Changing a minibinder against a Corynebacterium tail terminator

How does a helical protein hold on to a surface that is partly greasy, partly polar and partly charged? This site on the Corynebacterium tail terminator mixes valines and tyrosines with glutamines and arginines along its strands, and its loops carry both positive and negative charges. A binder has to cover the nonpolar patches while finding partners for the polar groups it buries.

Target sequence: MREADPQAQKAFIDLLHRICGGIRVSTRYPRQPKFPHVVVTRVGGATPNRITDAATMSVQVYAETEYEAEQVAGLIRQALRDESWRGMRLSGHRLRGWREYAAPQRFLDPDRENLVRFQYSGQLLISLLTNQ

Starting binder, a 93-residue minibinder: SKDEKERRRYVESFLKFVFNQLINVIFFLKNSDDGDLSKKKKKRRPKRYRKILKDLMEKLKKLFKSVSDEEQKREAKNLMKDIKKILKELKKY

Predicted structure:
Amino acid sequence: MREADPQAQKAFIDLLHRICGGIRVSTRYPRQPKFPHVVVTRVGGATPNRITDAATMSVQVYAETEYEAEQVAGLIRQALRDESWRGMRLSGHRLRGWREYAAPQRFLDPDRENLVRFQYSGQLLISLLTNQ
Amino acid sequence: SKDEKERRRYVESFLKFVFNQLINVIFFLKNSDDGDLSKKKKKRRPKRYRKILKDLMEKLKKLFKSVSDEEQKREAKNLMKDIKKILKELKKY
Repeated sequence: MREADPQAQKAFIDLLHRICGGIRVSTRYPRQPKFPHVVVTRVGGATPNRITDAATMSVQVYAETEYEAEQVAGLIRQALRDESWRGMRLSGHRLRGWREYAAPQRFLDPDRENLVRFQYSGQLLISLLTNQ
Repeated sequence: SKDEKERRRYVESFLKFVFNQLINVIFFLKNSDDGDLSKKKKKRRPKRYRKILKDLMEKLKKLFKSVSDEEQKREAKNLMKDIKKILKELKKY
């Protein structure tokens, strides 16, 4: 387990709540989900210098219909691509920007075939607080 | 040239496809402990992902031999390294 993974995921959730109010988002698929539901996970990333973390984030949108899954994925994409939040301080970090890797795309979840899932991904650029 | 530009776009598109598949696999691996899945479904996940990753590795190796752009070569090499790492992790299951 890497300590950076939990902090980046919390910062991302806090960002999403600030810029996409009203979405249900967690870091793990819930045991009793209400749909639509968003699962965010740090799936990689690098530290390009000692004060910046480039966390590669996965955004998985689950819904009962394609229309709603696509709408929620699009809302998240639009909000993250908007530059107005750039530089915001949340959860002990400065959130410097978002670099999109892949636009939202439907991916079947073979373990939950009754649901529609959209995958979206990019890098959240984070400055670590204060330590030097 | 038009042909060089088309080839670079094709390689870029394929590398994005591989990356997108890696994200998909990593997501499922990190969510392998969720409690709503049956024991049988949990056992099938590592085998499914090993198959997908091995196929991607073979395709990447073929692509790597034909890529002329140094930045794209480096990206392909990094993706192969990531696949190798995940395949090693899958042996734990």

All structures and binding effects here are computed, and none is measured. The binder meets the target with its first helix, the following loop and part of its second helix. Each trial makes one change to the incumbent, the best binder so far, and is compared with it.

Trial 1. Would Asp34→Asn, in the binder's loop, strengthen its grip on the target? Prediction: No, binding stays roughly where it was. Asp34 forms a salt bridge with target Arg112, whereas the neutral asparagine rests against target Tyr29. Either the new contact compensates or the bridge contributes little, as is common for charge pairs exposed to water. The starting design remains the incumbent.

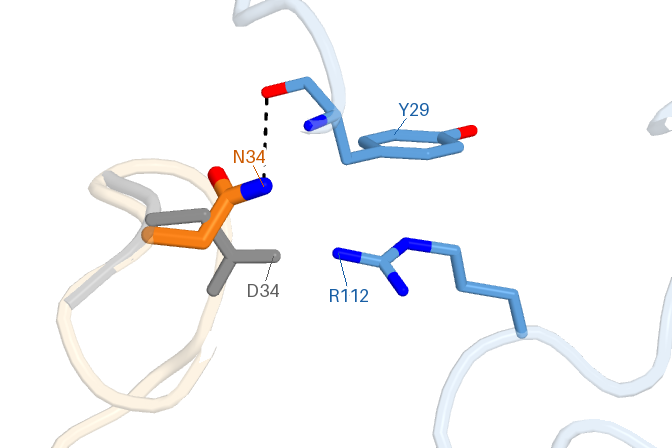
Asp34→Asn near target Tyr29 and Arg112, with the old side chain gray, the new one orange and target residues blue. These views use one predicted model apiece and draw its polar contacts as dashes; the description keeps to bonds found in a majority of the models.

Trial 2. Is the design a worse binder after Phe19→Val, in the first helix? Prediction: No, it binds about the same. Phenylalanine lies against target Tyr101, and the much smaller valine still reaches that residue. The contact apparently does not need an aromatic ring on the binder's side. Phe19 stays.

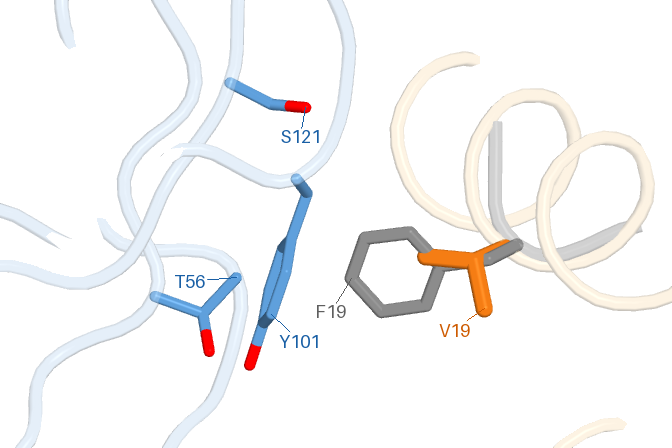
Phe19→Val with target Thr56, Tyr101 and Ser121.

Trial 3. True or false: the Phe64→Tyr variant, changed in the second helix, and the incumbent bind about equally? Prediction: True. Neither ring keeps a steady contact with the target, so the added hydroxyl has no partner there. Binder Asn20 loses side-chain hydrogen bonds to target Gln105 and Gln119, at no evident cost. The change is set aside.

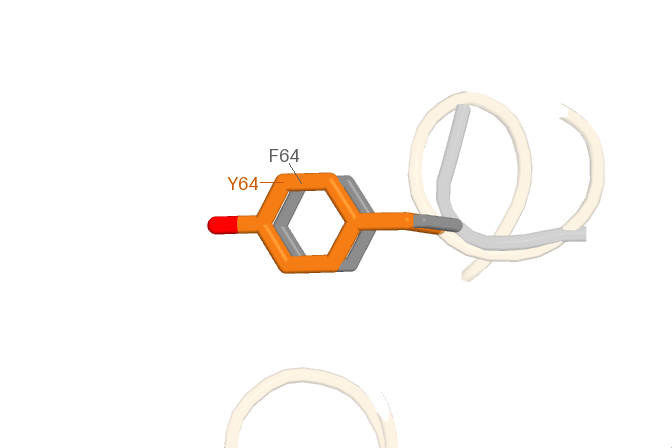
Phe64→Tyr, with no target residue near enough to draw.

Trial 4. Will Asn24→Trp, in the first helix, let the binder engage the target more strongly? Prediction: No, far less strongly. Asn24 hydrogen-bonds to target Arg117. Tryptophan instead presses against Arg117 and target Pro110, while binder Lys41 stops packing against target Asp111. A bulky ring seems a poor replacement for a small amide that can accept a hydrogen bond from arginine. Asn24 stays.

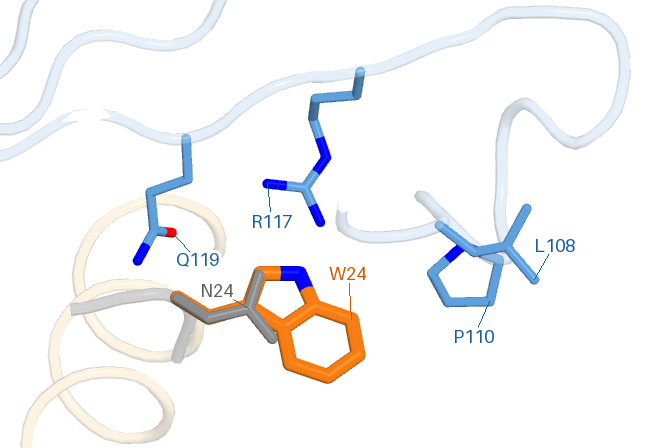
Asn24→Trp with target Leu108, Pro110, Arg117 and Gln119.

Trial 5. Would a variant with Phe19→Met outcompete the incumbent for the target? Prediction: Plausibly not; they look evenly matched. The flexible methionine takes over the contact with target Tyr101. Together with valine, it suggests that this first-helix position accepts nonpolar side chains of quite different shapes. The incumbent is unchanged.

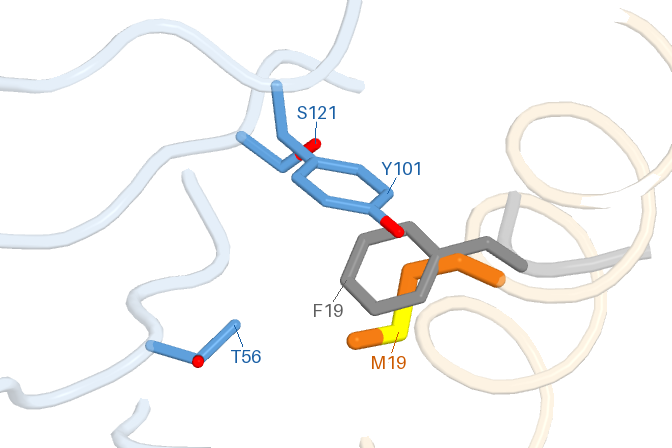
Phe19→Met with target Thr56, Tyr101 and Ser121.

Trial 6. Would Ile23→Met, in the first helix, tighten the binder's hold? Prediction: No, it weakens it. Ile23 sits against Val43, Ser58 and Gln119 on the target's strands. Methionine keeps only Val43, and binder Asn20 loses its side-chain hydrogen bond to Gln119. Both side chains are nonpolar, so shape is the likely problem: the longer chain may fit this spot less well. Ile23 stays.

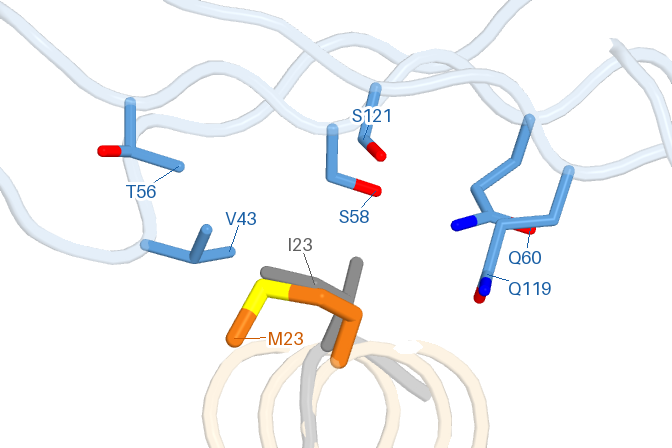
Ile23→Met with target Val43, Thr56, Ser58, Gln60, Gln119 and Ser121.

Trial 7. Does Asn31→Arg, toward the end of the first helix, make a worse binder than the incumbent? Prediction: No, it binds about the same. Asn31 hydrogen-bonds to the backbone of target Tyr29. The arginine uses its own backbone to bond with target Arg28, but also brings like charges close together. Binder Ile23, Lys30 and Arg48 lose their respective contacts with target Ser58, Arg42 and Pro110. The contacts do not explain why this costs so little. Asn31 is retained.

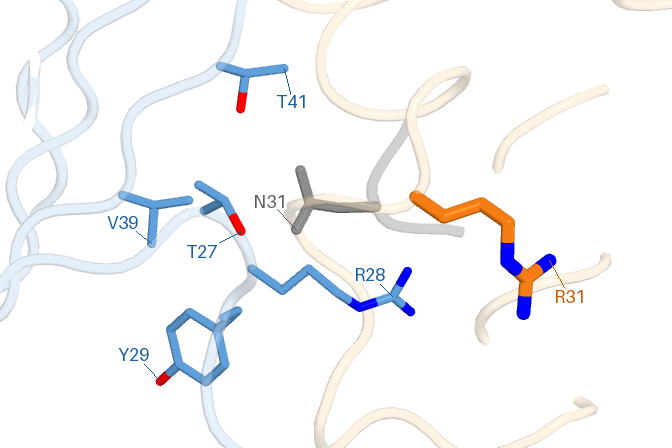
Asn31→Arg with target Thr27, Arg28, Tyr29, Val39 and Thr41.

Trial 8. True or false: Phe27→Glu, in the first helix, leaves binding about equal to the incumbent's? Prediction: False; the variant binds far worse. Phe27 covers target Val39 and Gln60. With glutamate, the binder cannot be placed on the target with confidence, so no new contacts can be described. Removing a broad nonpolar ring and pushing a charge toward a valine is probably costly. Phe27 stays.

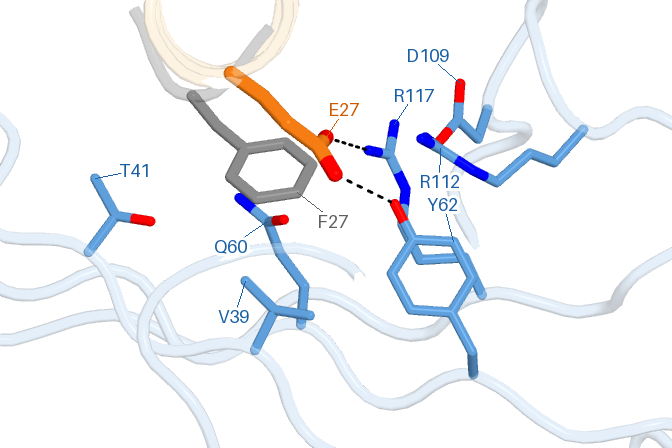
Phe27→Glu with target Val39, Thr41, Gln60, Tyr62, Asp109, Arg112 and Arg117.

Trial 9. Will Gln21→Met, in the first helix, give stronger engagement? Prediction: No, the binder engages about as strongly. Glutamine only grazes target Phe107, while methionine settles against it, as suits a nonpolar chain beside an aromatic ring. Binder Lys41, however, loses its packing against target Asp111. A closer local contact need not improve the whole complex, and the change is dropped.

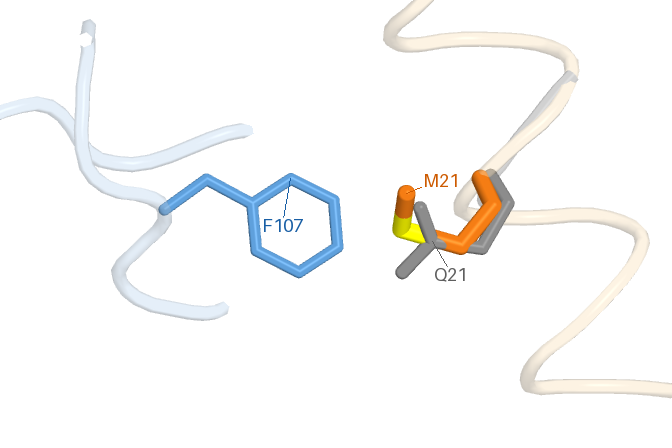
Gln21→Met with target Phe107.

Trial 10. Would the Ile23→Pro variant beat the incumbent to the target? Prediction: Plausibly not; the two look level. Proline gives up isoleucine's packing and merely brushes target Val43, Gln119 and Ser121. Binder Arg45 gains a salt bridge to target Asp109, while binder Asn20, Asn31 and Leu37 lose contacts. The tie is surprising, since proline tends to disrupt helices. It suggests that lost packing alone does not explain methionine's result, and that extra length matters more. Ile23 is kept.

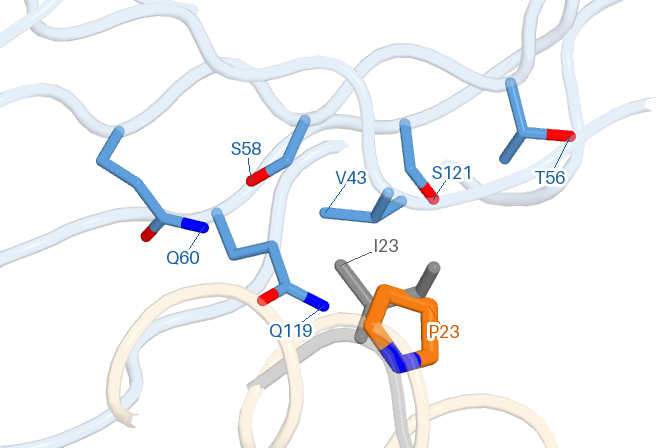
Ile23→Pro with target Val43, Thr56, Ser58, Gln60, Gln119 and Ser121.

Trial 11. Would Ile23→Trp strengthen the grip? Prediction: No, it weakens it greatly. Where isoleucine fits against target Val43, Ser58 and Gln119, tryptophan leaves the complex without a reliable arrangement. Limited room would account for all the replacements here: compact proline is tolerated, longer methionine does worse, and bulky tryptophan does far worse. The incumbent stands.

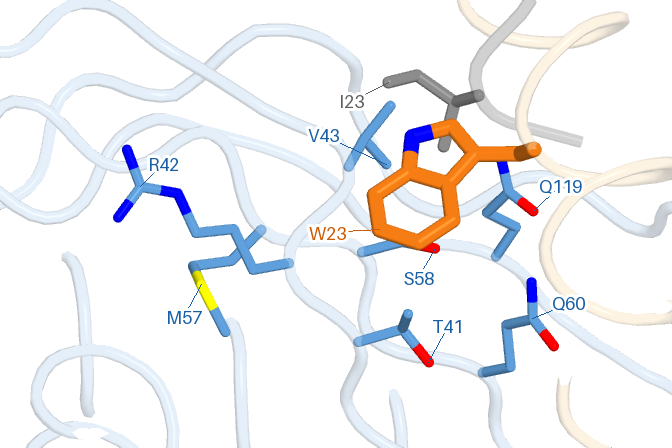
Ile23→Trp with target Thr41, Arg42, Val43, Met57, Ser58, Gln60 and Gln119.

Trial 12. Is binding worse after Lys41→Arg, in the second helix? Prediction: No, it is about the same. Both positive side chains donate a hydrogen bond to the backbone of target Asp111, which may be why they are interchangeable. Arginine lacks lysine's packing against that residue, and binder Ile23 loses touch with target Ser58. Lys41 stays.

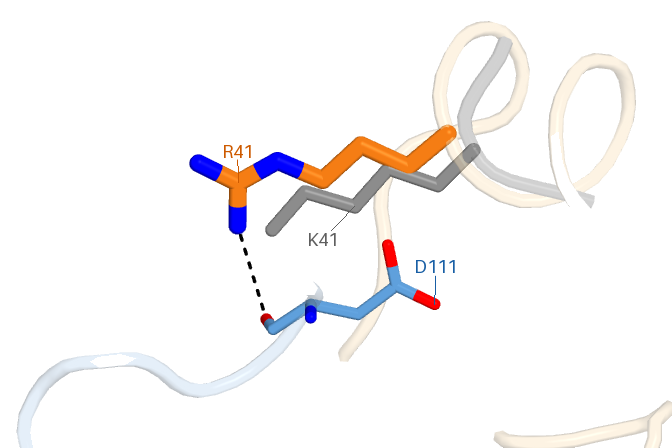
Lys41→Arg with target Asp111.

Trial 13. True or false: the incumbent and a variant with Arg48→Glu, in the second helix, bind about equally? Prediction: False; the variant binds better. Arg48 leans on target Pro110 and forms a salt bridge with target Asp111, yet glutamate makes no lasting target contact. Binder Arg45 takes up the packing on Pro110, while binder Asn20 and Ile23 lose some contacts. These shifts do not readily explain the gain. One possibility is that glutamate eases repulsion in a stretch of the binder crowded with lysines and arginines. This variant becomes the incumbent.

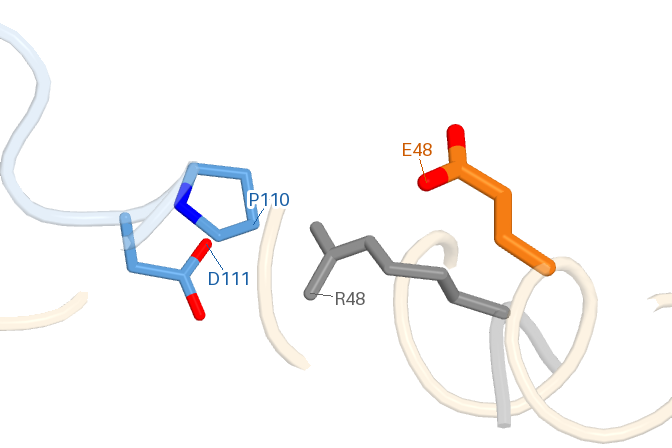
Arg48→Glu with target Pro110 and Asp111.

Trial 14. Will Lys30→Glu, in the first helix, let the binder engage more strongly? Prediction: No, much less strongly. In the incumbent, Lys30 lies along target Thr41, hydrogen-bonds to the backbone of target Arg42, and bonds through its own backbone to target Arg28. The glutamate variant yields no trustworthy model of the complex. A carboxylate cannot donate to a backbone carbonyl as lysine can, and it may be unwelcome this close to the strand. Lys30 stays.

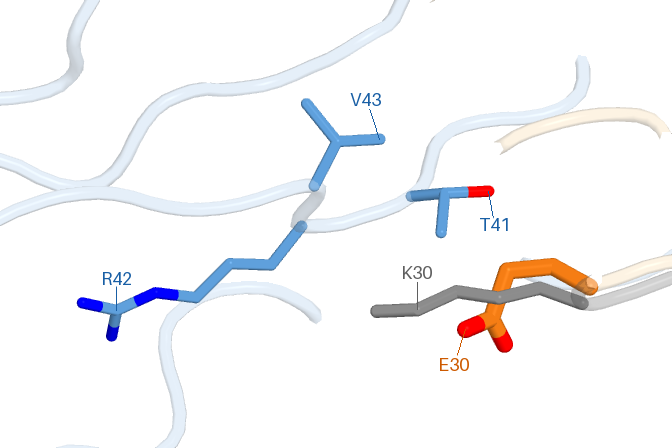
Lys30→Glu with target Thr41, Arg42 and Val43.

Trial 15. Would a variant with Asn31→Gln outcompete the incumbent? Prediction: Yes, plausibly it would. Asparagine hydrogen-bonds to the backbone of target Tyr29, and glutamine, one carbon longer, reaches the backbone of target Thr27 as well. It seems to add reach without the like-charge encounter that arginine brings. Binder Lys30 loses its hydrogen bonds to target Arg28 and Arg42, so those bonds alone probably do not explain the previous trial. The new incumbent carries Gln31 and Glu48.

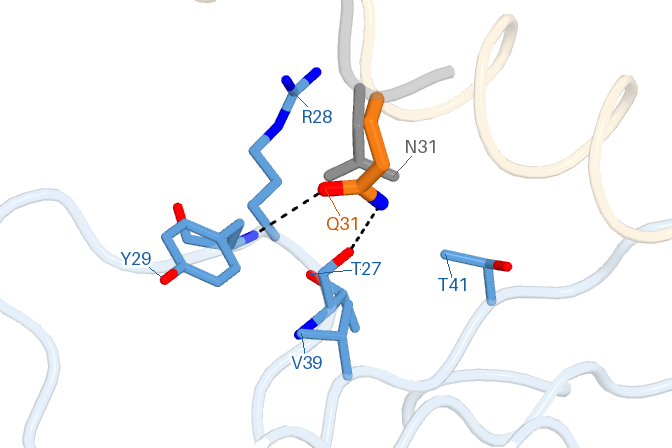
Asn31→Gln with target Thr27, Arg28, Tyr29, Val39 and Thr41.

Trial 16. Would Phe28→Leu, in the first helix, firm up the grip? Prediction: No, it loosens it. In the incumbent, Phe28 only skims target Asp111, whereas leucine packs against target Pro110. Binder Asn20 gains contacts with target Phe107 and Gln119, and binder Asn24 also bonds to Gln119. However, binder Gln31 loses its bond to target Thr27. That loss may outweigh the gains, though the contacts do not settle the matter. Phe28 is kept.

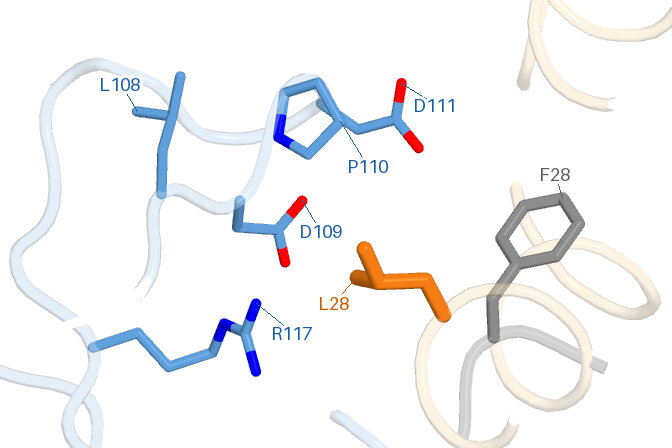
Phe28→Leu with target Leu108, Asp109, Pro110, Asp111 and Arg117.

Trial 17. Is the design a worse binder after Gly35→Val, in the loop? Prediction: Yes, it binds worse. Glycine has no steady target contact, and valine just grazes target Arg31. Binder Asn20 gains a hydrogen bond to target Gln119, and binder Phe28 gains packing on target Asp109 and Pro110, so the contacts do not account for the decline. The loop may need a backbone shape that glycine allows and branched valine resists. Gly35 stays.

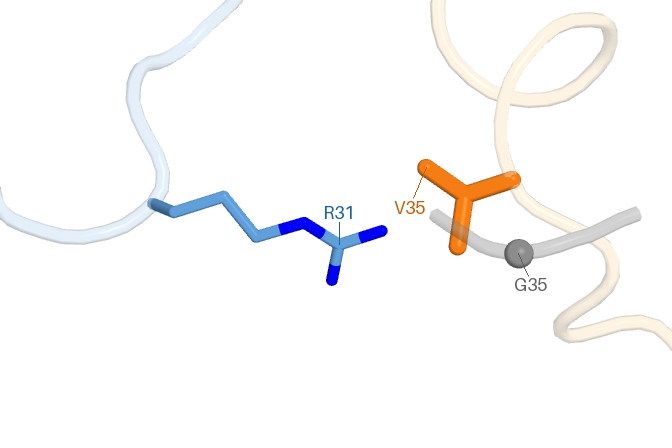
Gly35→Val with target Arg31.

The best design overall combines Arg48→Glu and Asn31→Gln. It is predicted to bind better than the starting design, and its interface is modelled with confidence.

Final binder: SKDEKERRRYVESFLKFVFNQLINVIFFLKQSDDGDLSKKKKKRRPKEYRKILKDLMEKLKKLFKSVSDEEQKREAKNLMKDIKKILKELKKY

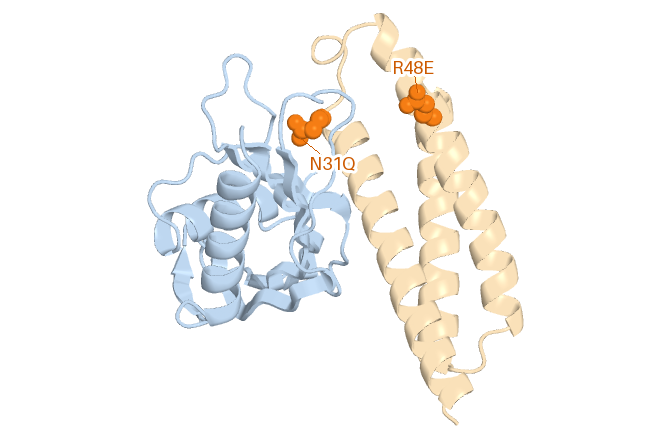
The whole final complex, with the target pale blue, the binder pale orange and the side chains that differ from the start as orange spheres.

What does this target want from a binder? The predictions favor an interface carried by the first helix. Its nonpolar side puts Phe27 over target Val39, Thr41 and Gln60, a compact residue at 23 against target Val43 and Gln119, and Ile26 against Val43. Binder position 19, beside target Tyr101, accepts various nonpolar shapes.

Around these, the predictions favor neutral amides: Asn24 for target Arg117, Gln31 for the backbone of target Thr27 and Tyr29, and, though untested by any change, Asn20 for target Gln105 and Gln119. Binder Asp33 and Arg45 add salt bridges to target Arg28 and Asp111 in the final model, but not every salt bridge earns its place: glutamate is preferred to arginine at binder position 48.

The predictions disfavor long or bulky side chains at binder position 23, tryptophan at 24, and glutamate at 27 or 30. They also favor keeping Phe28 over leucine and Gly35 over valine, even though those replacements add contacts.